# Recognition of a helical surface on an XRE-family domain

A protein surface that mixes hydrocarbon side chains with carboxylates sets a partner two tasks: to cover the nonpolar groups closely, and to leave the charged ones either solvated or paired. Such a surface was the site here, on the XRE-family helix-turn-helix domain of a DNA-binding transcriptional regulator from Flavobacteriaceae.

Target sequence: MFFVDFCSMSRTRKNPIPEIVVLFGKRIKELRLERKMSQMDVGAALGIDRENIRKYEKGLQEPKLSTIIKFAELFEVDFEKLVSNS

Starting minibinder, 93 residues: QKLSSKKRRKLAKKVIRETKKLLKKLKKAAKEAKDKEIKQRYKNAYEFAKRFYKSLKKSSSDLYLDELQMLKKLVKSALKKLKREIKKAKASQ

The two are predicted to dock like this:
């Protein structure tokens, strides 16, 4: 038990992902689900591979400005809704 | 070629200015908010706007005119909404 807890604390992350990128991903997932869209549906609508949609939602990839624009346009939301709960 | 036209460069500068204005207002709103949940919402919006602003200053030459027009719409809508929220909070005091 002691060694297991100690070993489980190790981290291998080389470039930390900002908390706001994780929050953005959570909001994009919420907005998608509110509209009853699959990740594939969003990917098709935006011209983005489904795997990249998955990465954005998990906070594993920070989107470019052009990608942020595409999400805002698709979901018809204001800037602040991309990082705040409704 | 992605060389900016005069119209495109003028629009990019406007979007940058409006985003900086939004950033300043969000920072102030976060500092002045007393409700913990409201304060955190403004802090999150501030951090997002700050990253957005830095990316815009670095990469605005990579954006097309229609993308810049959409960014302007998003930023101005956010500013208008924030101003209404500030006014509403003051009226209730």
């Amino acid at each position: 038990m002691f060694f297991v807890d100690f070993c489980s604390m190790s981290r291998t992350r080389k470039n930390p992902i900002p908390e706001i990128v994780v929050l953005f991903g959570k909001r994009i997932k919420e907005l998608r689900l509110e509209r009853k869209m699959s990740q594939m549906d969003v990917g098709a609508a935006l011209g983005i591979d489904r795997e990249n949609i998955r990465k954005y939602e998990k906070g594993l990839q920070e989107p470019k400005l052009s990608t942020i624009i595409k999400f805002a346009e698709l979901f018809e939301v204001d800037f602040e809704k991309l990082v705040s709960n409704s | 070629q992605k060389l900016s036209s005069k119209k495109r460069r003028k629009l990019a500068k406007k979007v940058i200015r409006e985003t900086k204005k939004l950033l300043k207002k969000l920072k102030k709103a976060a500092k002045e908010a007393k409700d913990k949940e409201i304060k955190q919402r403004y802090k999150n919006a501030y951090e997002f706007a700050k990253r957005f602003y830095k990316s815009l200053k670095k990469s605005s030459s990579d954006l097309y005119l229609d993308e810049l027009q959409m960014l302007k719409k998003l930023v101005k809508s956010a500013l208008k909404k924030l101003k209404r929220e500030i006014k509403k909070a003051k009226a209730s005091q």

No experimental measurements were involved; all structures and binding effects were computational predictions. Each mutation was made in the best design so far, called the reference, and compared with it. At the outset, the binder met the target mainly through its second and third helices.

## 1. Ser77Tyr

The Ser77Tyr mutant was predicted to bind far less avidly than the reference. Ser77, in binder helix 3, had hydrogen-bonded to target Asp78. Tyrosine carries its hydroxyl much farther out, on a bulky ring, and perhaps could not fit; the mutant had no reliable pose in which to check this.

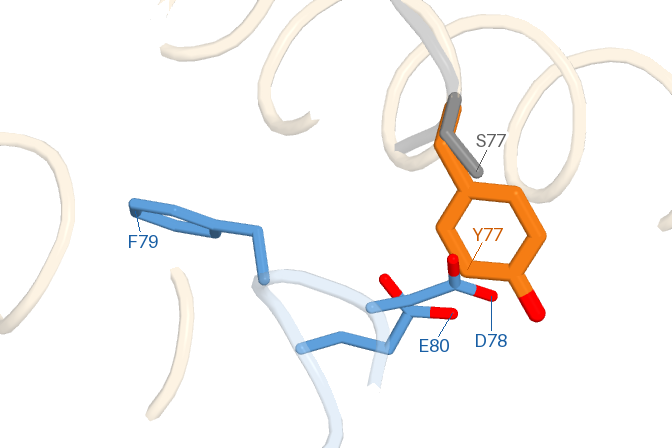
Ser77Tyr overlaid on the reference pose, with the old side chain gray, the new one orange, and target Asp78, Phe79 and Glu80 blue. Only one of the repeated predictions is pictured each time, with dashes for its possible hydrogen bonds; the discussion ignores those that don't recur across predictions.

## 2. Arg51Val

The sequence containing Arg51Val was computed to bind more loosely. Arg51, in binder helix 2, had lain against target Pro18 and Ile20 and formed a salt bridge with Glu62. The mutant's placement was uncertain, but the short valine probably lacked the reach to cover this patch.

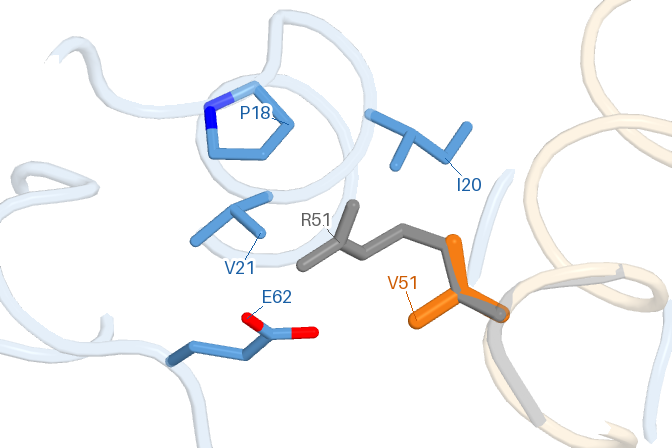
Arg51Val overlaid on the reference pose, near target Pro18, Ile20 and Glu62.

## 3. Leu74Val

If Leu74Val were made, binding would be expected to suffer severely. Leu74, in binder helix 3, had rested on target Ala72. No dependable complex emerged, but so small a target residue may require a partner that extends farther than valine.

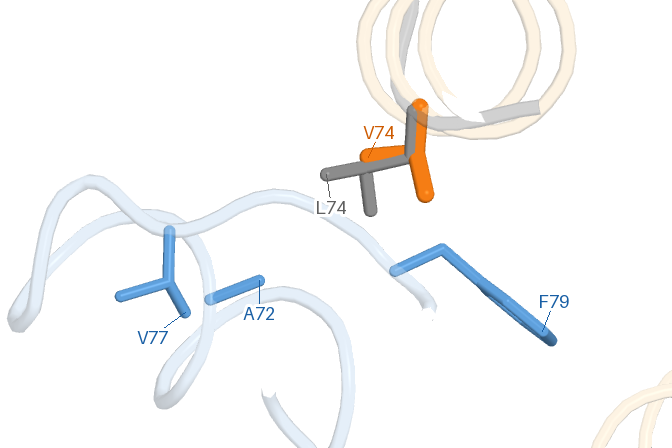
Leu74Val overlaid on the reference pose, near target Ala72, Val77 and Phe79.

## 4. Phe48Met

The predicted effect of Phe48Met on binding was strongly detrimental. Phe48, in binder helix 2, had nestled among target Ile20, Phe24, Ile68, Phe79, Leu82 and Val83. The mutant could not be placed with confidence. Methionine preserved nonpolar character, so its slender shape or flexibility may have been the liability.

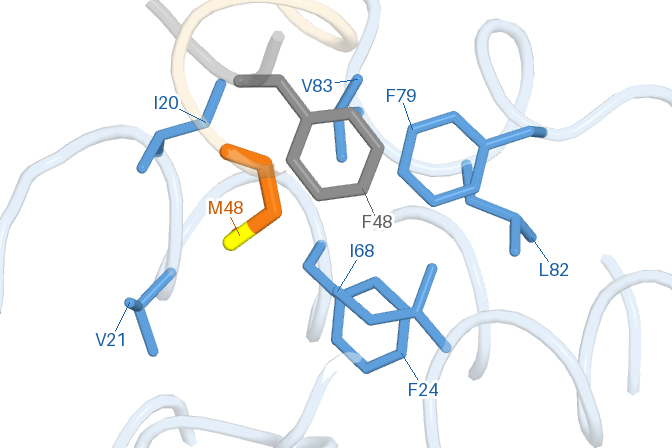
Phe48Met among target Ile20, Phe24, Ile68, Phe79, Leu82 and Val83.

## 5. Lys81Gly

Lys81Gly was predicted to leave the binder holding the target far less tightly. Lys81, in binder helix 3, had lain against target Glu80 and paired with its charge. Glycine removes that side chain and tends to loosen helices, and either effect might explain why no pose was well defined.

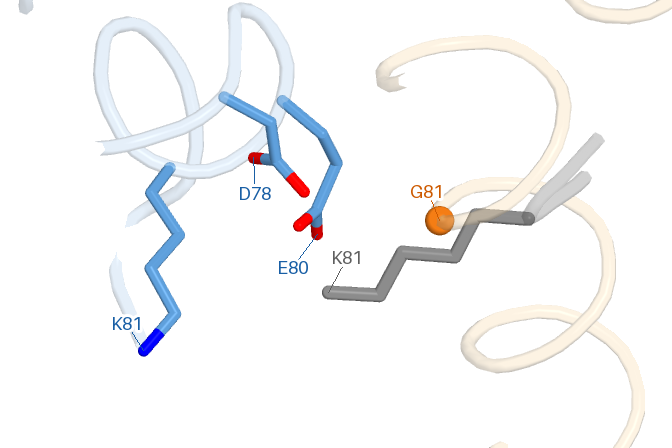
Binder mutation Lys81Gly beside target Asp78 and Glu80.

## 6. Ala78Ile

The Ala78Ile mutant was expected to bind much less avidly than the reference. The methyl group of Ala78, in binder helix 3, had touched target Phe79. Isoleucine plausibly crowded that ring, although the mutant's geometry remained unsettled.

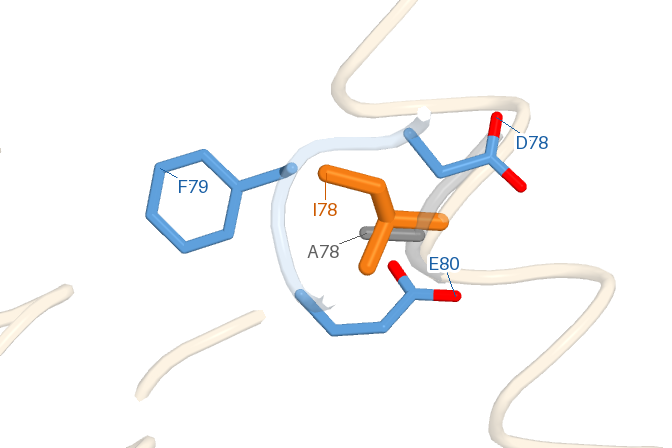
Ala78Ile overlaid on the reference pose, near target Asp78, Phe79 and Glu80.

## 7. Lys81Pro

The sequence containing Lys81Pro was modelled as binding far more loosely, with no trustworthy pose. Proline could not replace the salt bridge to target Glu80, and it lacks the amide hydrogen used in helical bonding. As with glycine, lost charge and a disturbed helix could not be told apart.

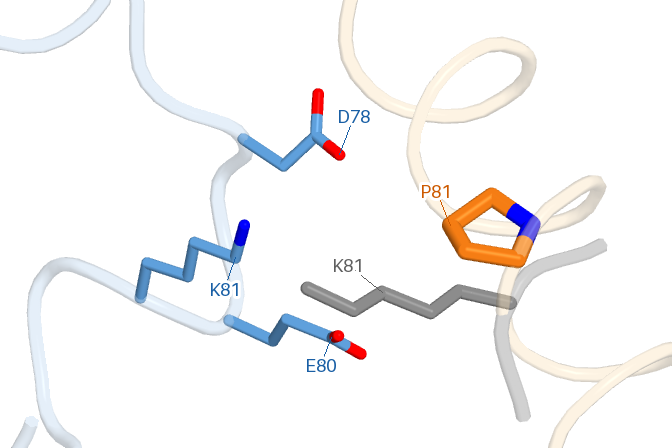
Binder mutation Lys81Pro beside target Asp78 and Glu80.

## 8. Arg51Phe

If Arg51Phe were made, binding would be expected to improve greatly. The ring kept contact with target Ile20, lay against Glu62, and touched Pro63 in place of Pro18. The salt bridge disappeared, as did the hydrogen bond from binder Ser77 to target Asp78.

Together with the valine result, this suggested that the patch rewarded broad coverage more than charge pairing. A phenyl ring can cover nonpolar atoms, including the methylenes of a glutamate, without the cost of desolvating a charge of its own. The mutant became the reference.

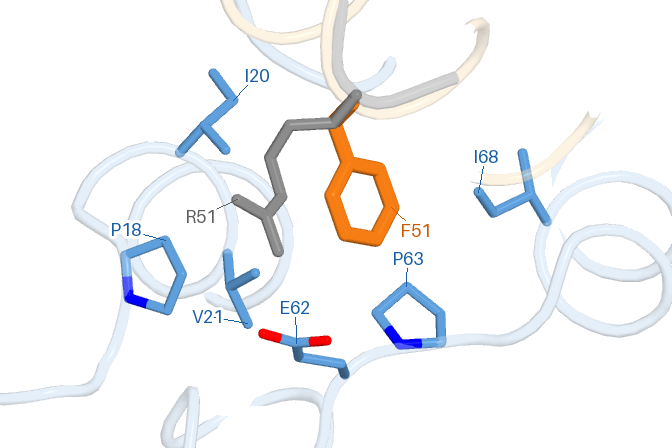
Arg51Phe with target Pro18, Ile20, Glu62 and Pro63.

## 9. Met70Thr

The computed effect of Met70Thr on binding was detrimental. At this position in binder helix 3, both residues contacted target Ile69 and Glu73, and threonine added a hydrogen bond to Glu73. That bond, formed in competition with water, may not have repaid the loss of a longer, more helix-favoring side chain.

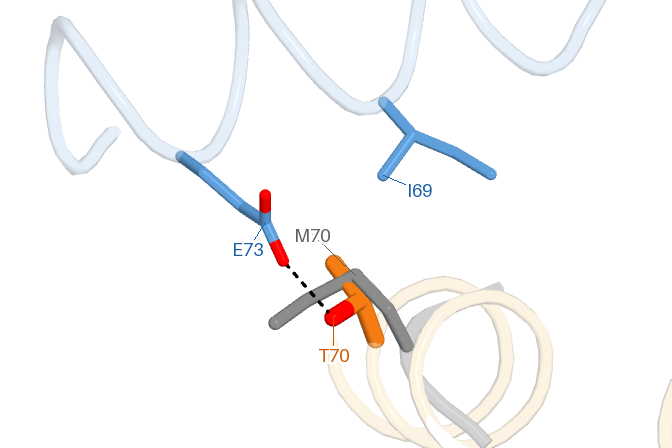
Met70Thr beside target Ile69 and Glu73.

## 10. Phe48Val

Phe48Val was predicted to leave the binder much less tightly attached. No credible pose replaced the one in which phenylalanine had reached into the target's hydrophobic cluster. Valine, branching next to the backbone, probably left much of that space empty.

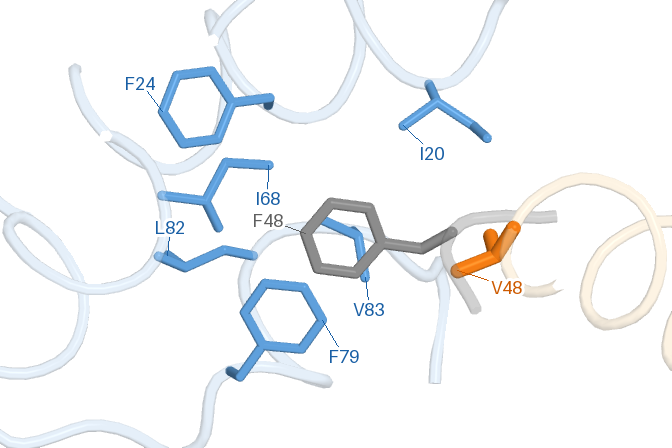
Phe48Val among target Ile20, Phe24, Ile68, Phe79, Leu82 and Val83.

## 11. Lys81His

The Lys81His mutant was predicted to bind less avidly than the reference. Binder Lys81 by now formed salt bridges with both target Asp78 and Glu80, whereas histidine touched and hydrogen-bonded to Asp78 alone. Shorter and mostly neutral, it appeared to be only a partial substitute beside this acidic pair.

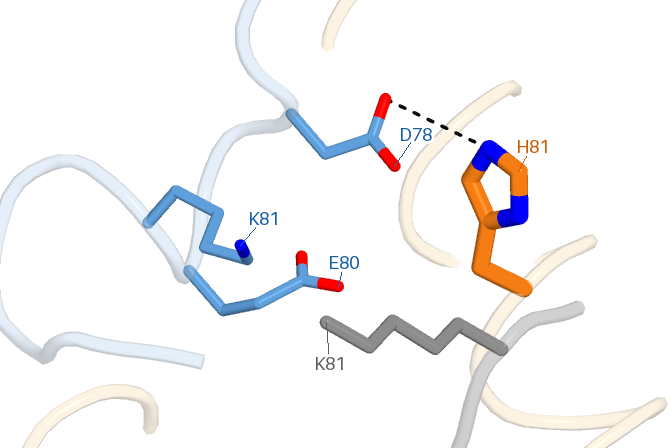
Binder mutation Lys81His beside target Asp78 and Glu80.

## 12. Leu71Arg

The sequence containing Leu71Arg was computed to bind far more loosely. Leu71, in binder helix 3, had packed against target Ile69. The mutant's position was unresolved, but burying a guanidinium group at a hydrocarbon contact was likely to be costly.

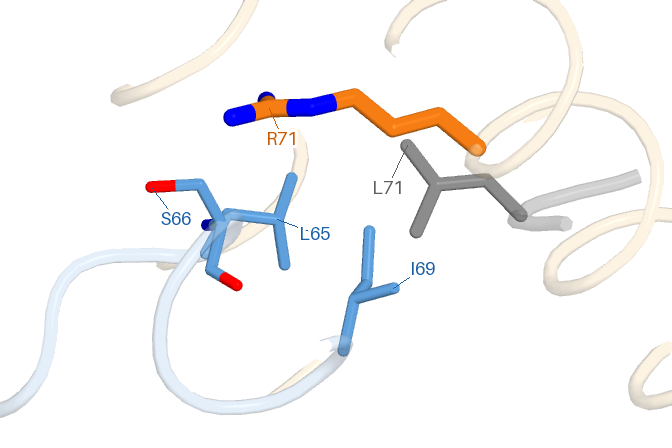
Leu71Arg near target Leu65, Ser66 and Ile69.

## 13. Phe48Ala

If Phe48Ala were made, predicted binding would be badly compromised. A methyl group could hardly span the target cluster from Ile20 to Val83 as the ring had, and no convincing complex resulted. Like valine, alanine seemed too small.

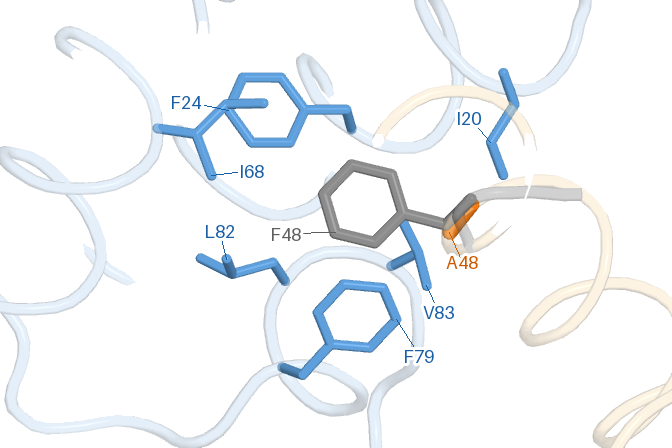
Phe48Ala overlaid on the reference pose, among target Ile20, Phe24, Phe79 and Val83.

## 14. Arg41Met

The modelled effect of Arg41Met on binding was strongly detrimental. Arg41, in binder helix 2, had lain along target Ser84 and Ser86, while methionine only grazed Ser84. Elsewhere, binder Ser77 regained its hydrogen bond to target Asp78, and binder Glu85 no longer sat near the like charge of target Glu80. Both shifts looked helpful, so the contacts did not explain the size of the loss.

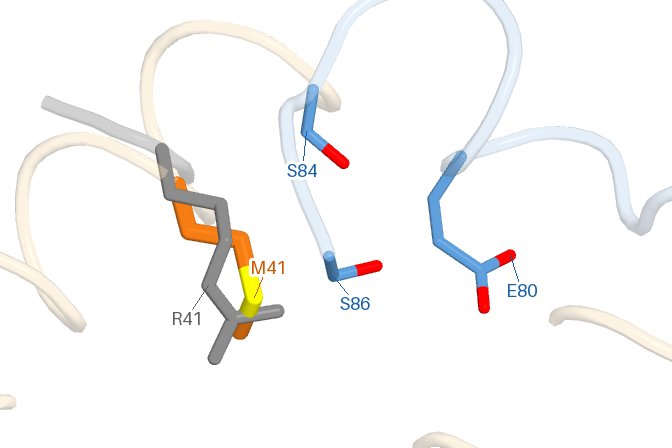
Arg41Met near target Glu80, Ser84 and Ser86.

## 15. Leu22Val

Leu22Val was expected to leave the binder holding on far less tightly. Leu22 had reached from binder helix 1 to target Phe79. Shortening it may have opened a gap beside that ring or weakened the binder's own core; the pose was too uncertain to decide.

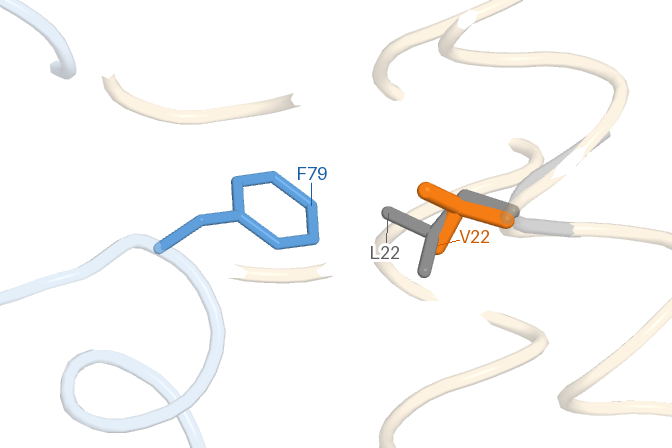
Leu22Val beside target Phe79.

## 16. Ala49Phe

The Ala49Phe mutant was computed to bind far less avidly than the reference. Ala49, in binder helix 2, had also bordered target Phe79. No clear binding mode was found, possibly because the added ring claimed the space that the target's ring needed.

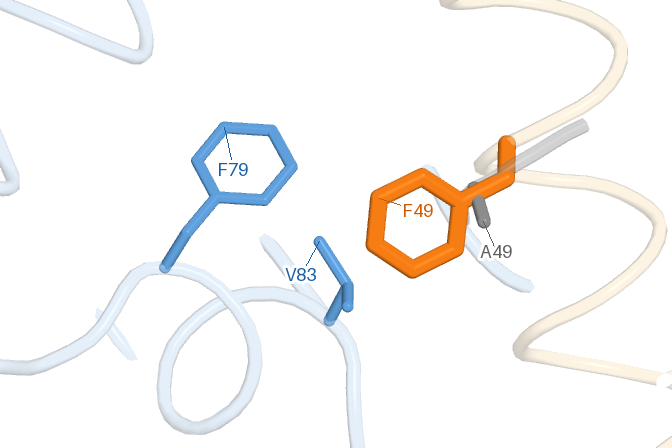
Ala49Phe beside target Phe79 and Val83.

## 17. Glu47His

The sequence containing Glu47His was predicted to bind more loosely. Either residue, in binder helix 2, rested against target Ile20, so the contacts offered no explanation.

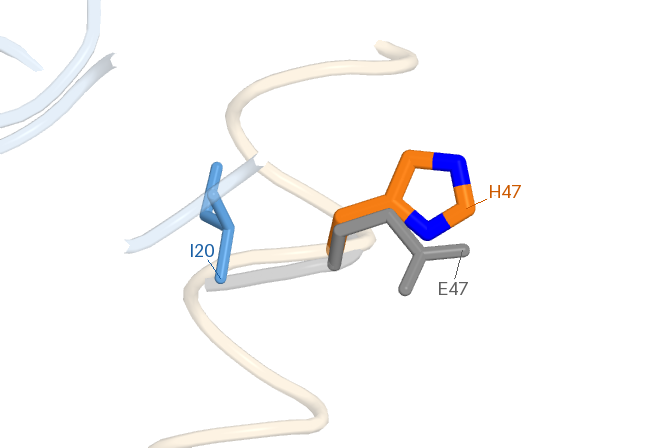
Glu47His beside target Ile20.

## 18. Phe48Leu

If Phe48Leu were made, binding would be expected to improve. Leucine retained target Ile20, Phe79, Leu82 and Val83 but gave up Phe24 and Ile68. Binder Asn44 left target Leu23, settled against Val83, and hydrogen-bonded to the Val83 backbone and to Ser84. Binder Phe51 lost contact with target Pro63.

Longer than valine or alanine and less flexible than methionine, leucine may have filled the cluster adequately while letting the helix settle into new polar contacts. It was carried forward alongside Arg51Phe.

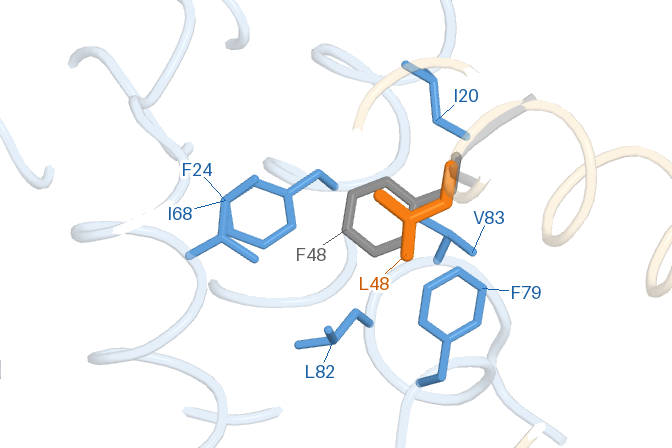
Phe48Leu among target Ile20, Phe24, Ile68, Phe79, Leu82 and Val83.

## 19. Arg41Met

The predicted effect of Arg41Met on binding, retested in the new reference, was again strongly detrimental. Here binder Arg41 had formed a salt bridge with target Glu80, which methionine could not supply, and the mutant lacked a reliable pose. Both trials were consistent with a preference for a long, polar side chain.

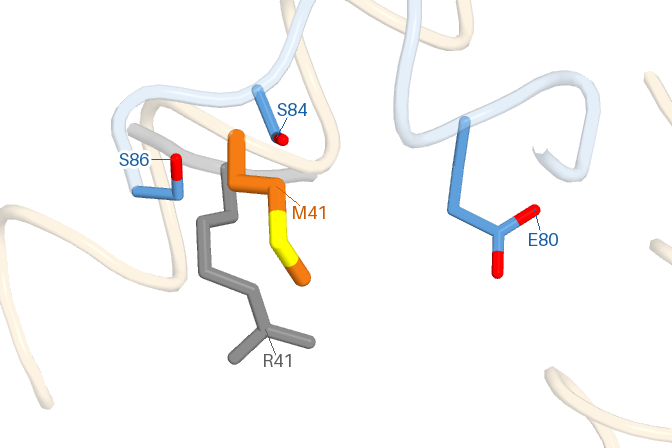
Arg41Met near target Glu80, Ser84 and Ser86.

## The resulting design

The best design was Phe48Leu/Arg51Phe, which had a confidently modelled interface and was predicted to bind far better than the starting sequence.

Final sequence: QKLSSKKRRKLAKKVIRETKKLLKKLKKAAKEAKDKEIKQRYKNAYELAKFFYKSLKKSSSDLYLDELQMLKKLVKSALKKLKREIKKAKASQ

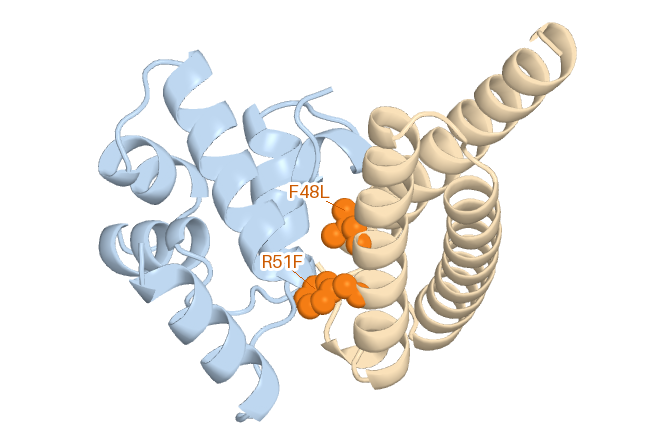
The final complex, with the target pale blue, the binder pale orange, and the Phe48Leu/Arg51Phe side chains as orange spheres.

## What the target asked of a binder

The predictions favored a fitted hydrophobic enclosure for target Phe79, lined by binder Leu22, Leu48 and Phe52, with small alanines at 49 and 78. Leucine was the best residue tried at binder position 48. At 51 the preference was for an aromatic ring, which finally lay against target Ile20, Glu62 and Ile68. Along binder helix 3, the nonpolar Met70, Leu71 and Leu74 suited the surface around target Ile69 and Ala72.

At the rim, the predictions favored long cations, binder Arg41 and Lys81, beside the target's acidic Asp78 and Glu80 patch. They also favored keeping binder Glu47 and Ser77, while Asn44, never mutated, supplied hydrogen bonds. They disfavored added bulk at binder positions 49, 77 and 78, valine at 22, 48, 51 and 74, methionine or alanine at 48, arginine at 71, and helix-breaking residues at 81.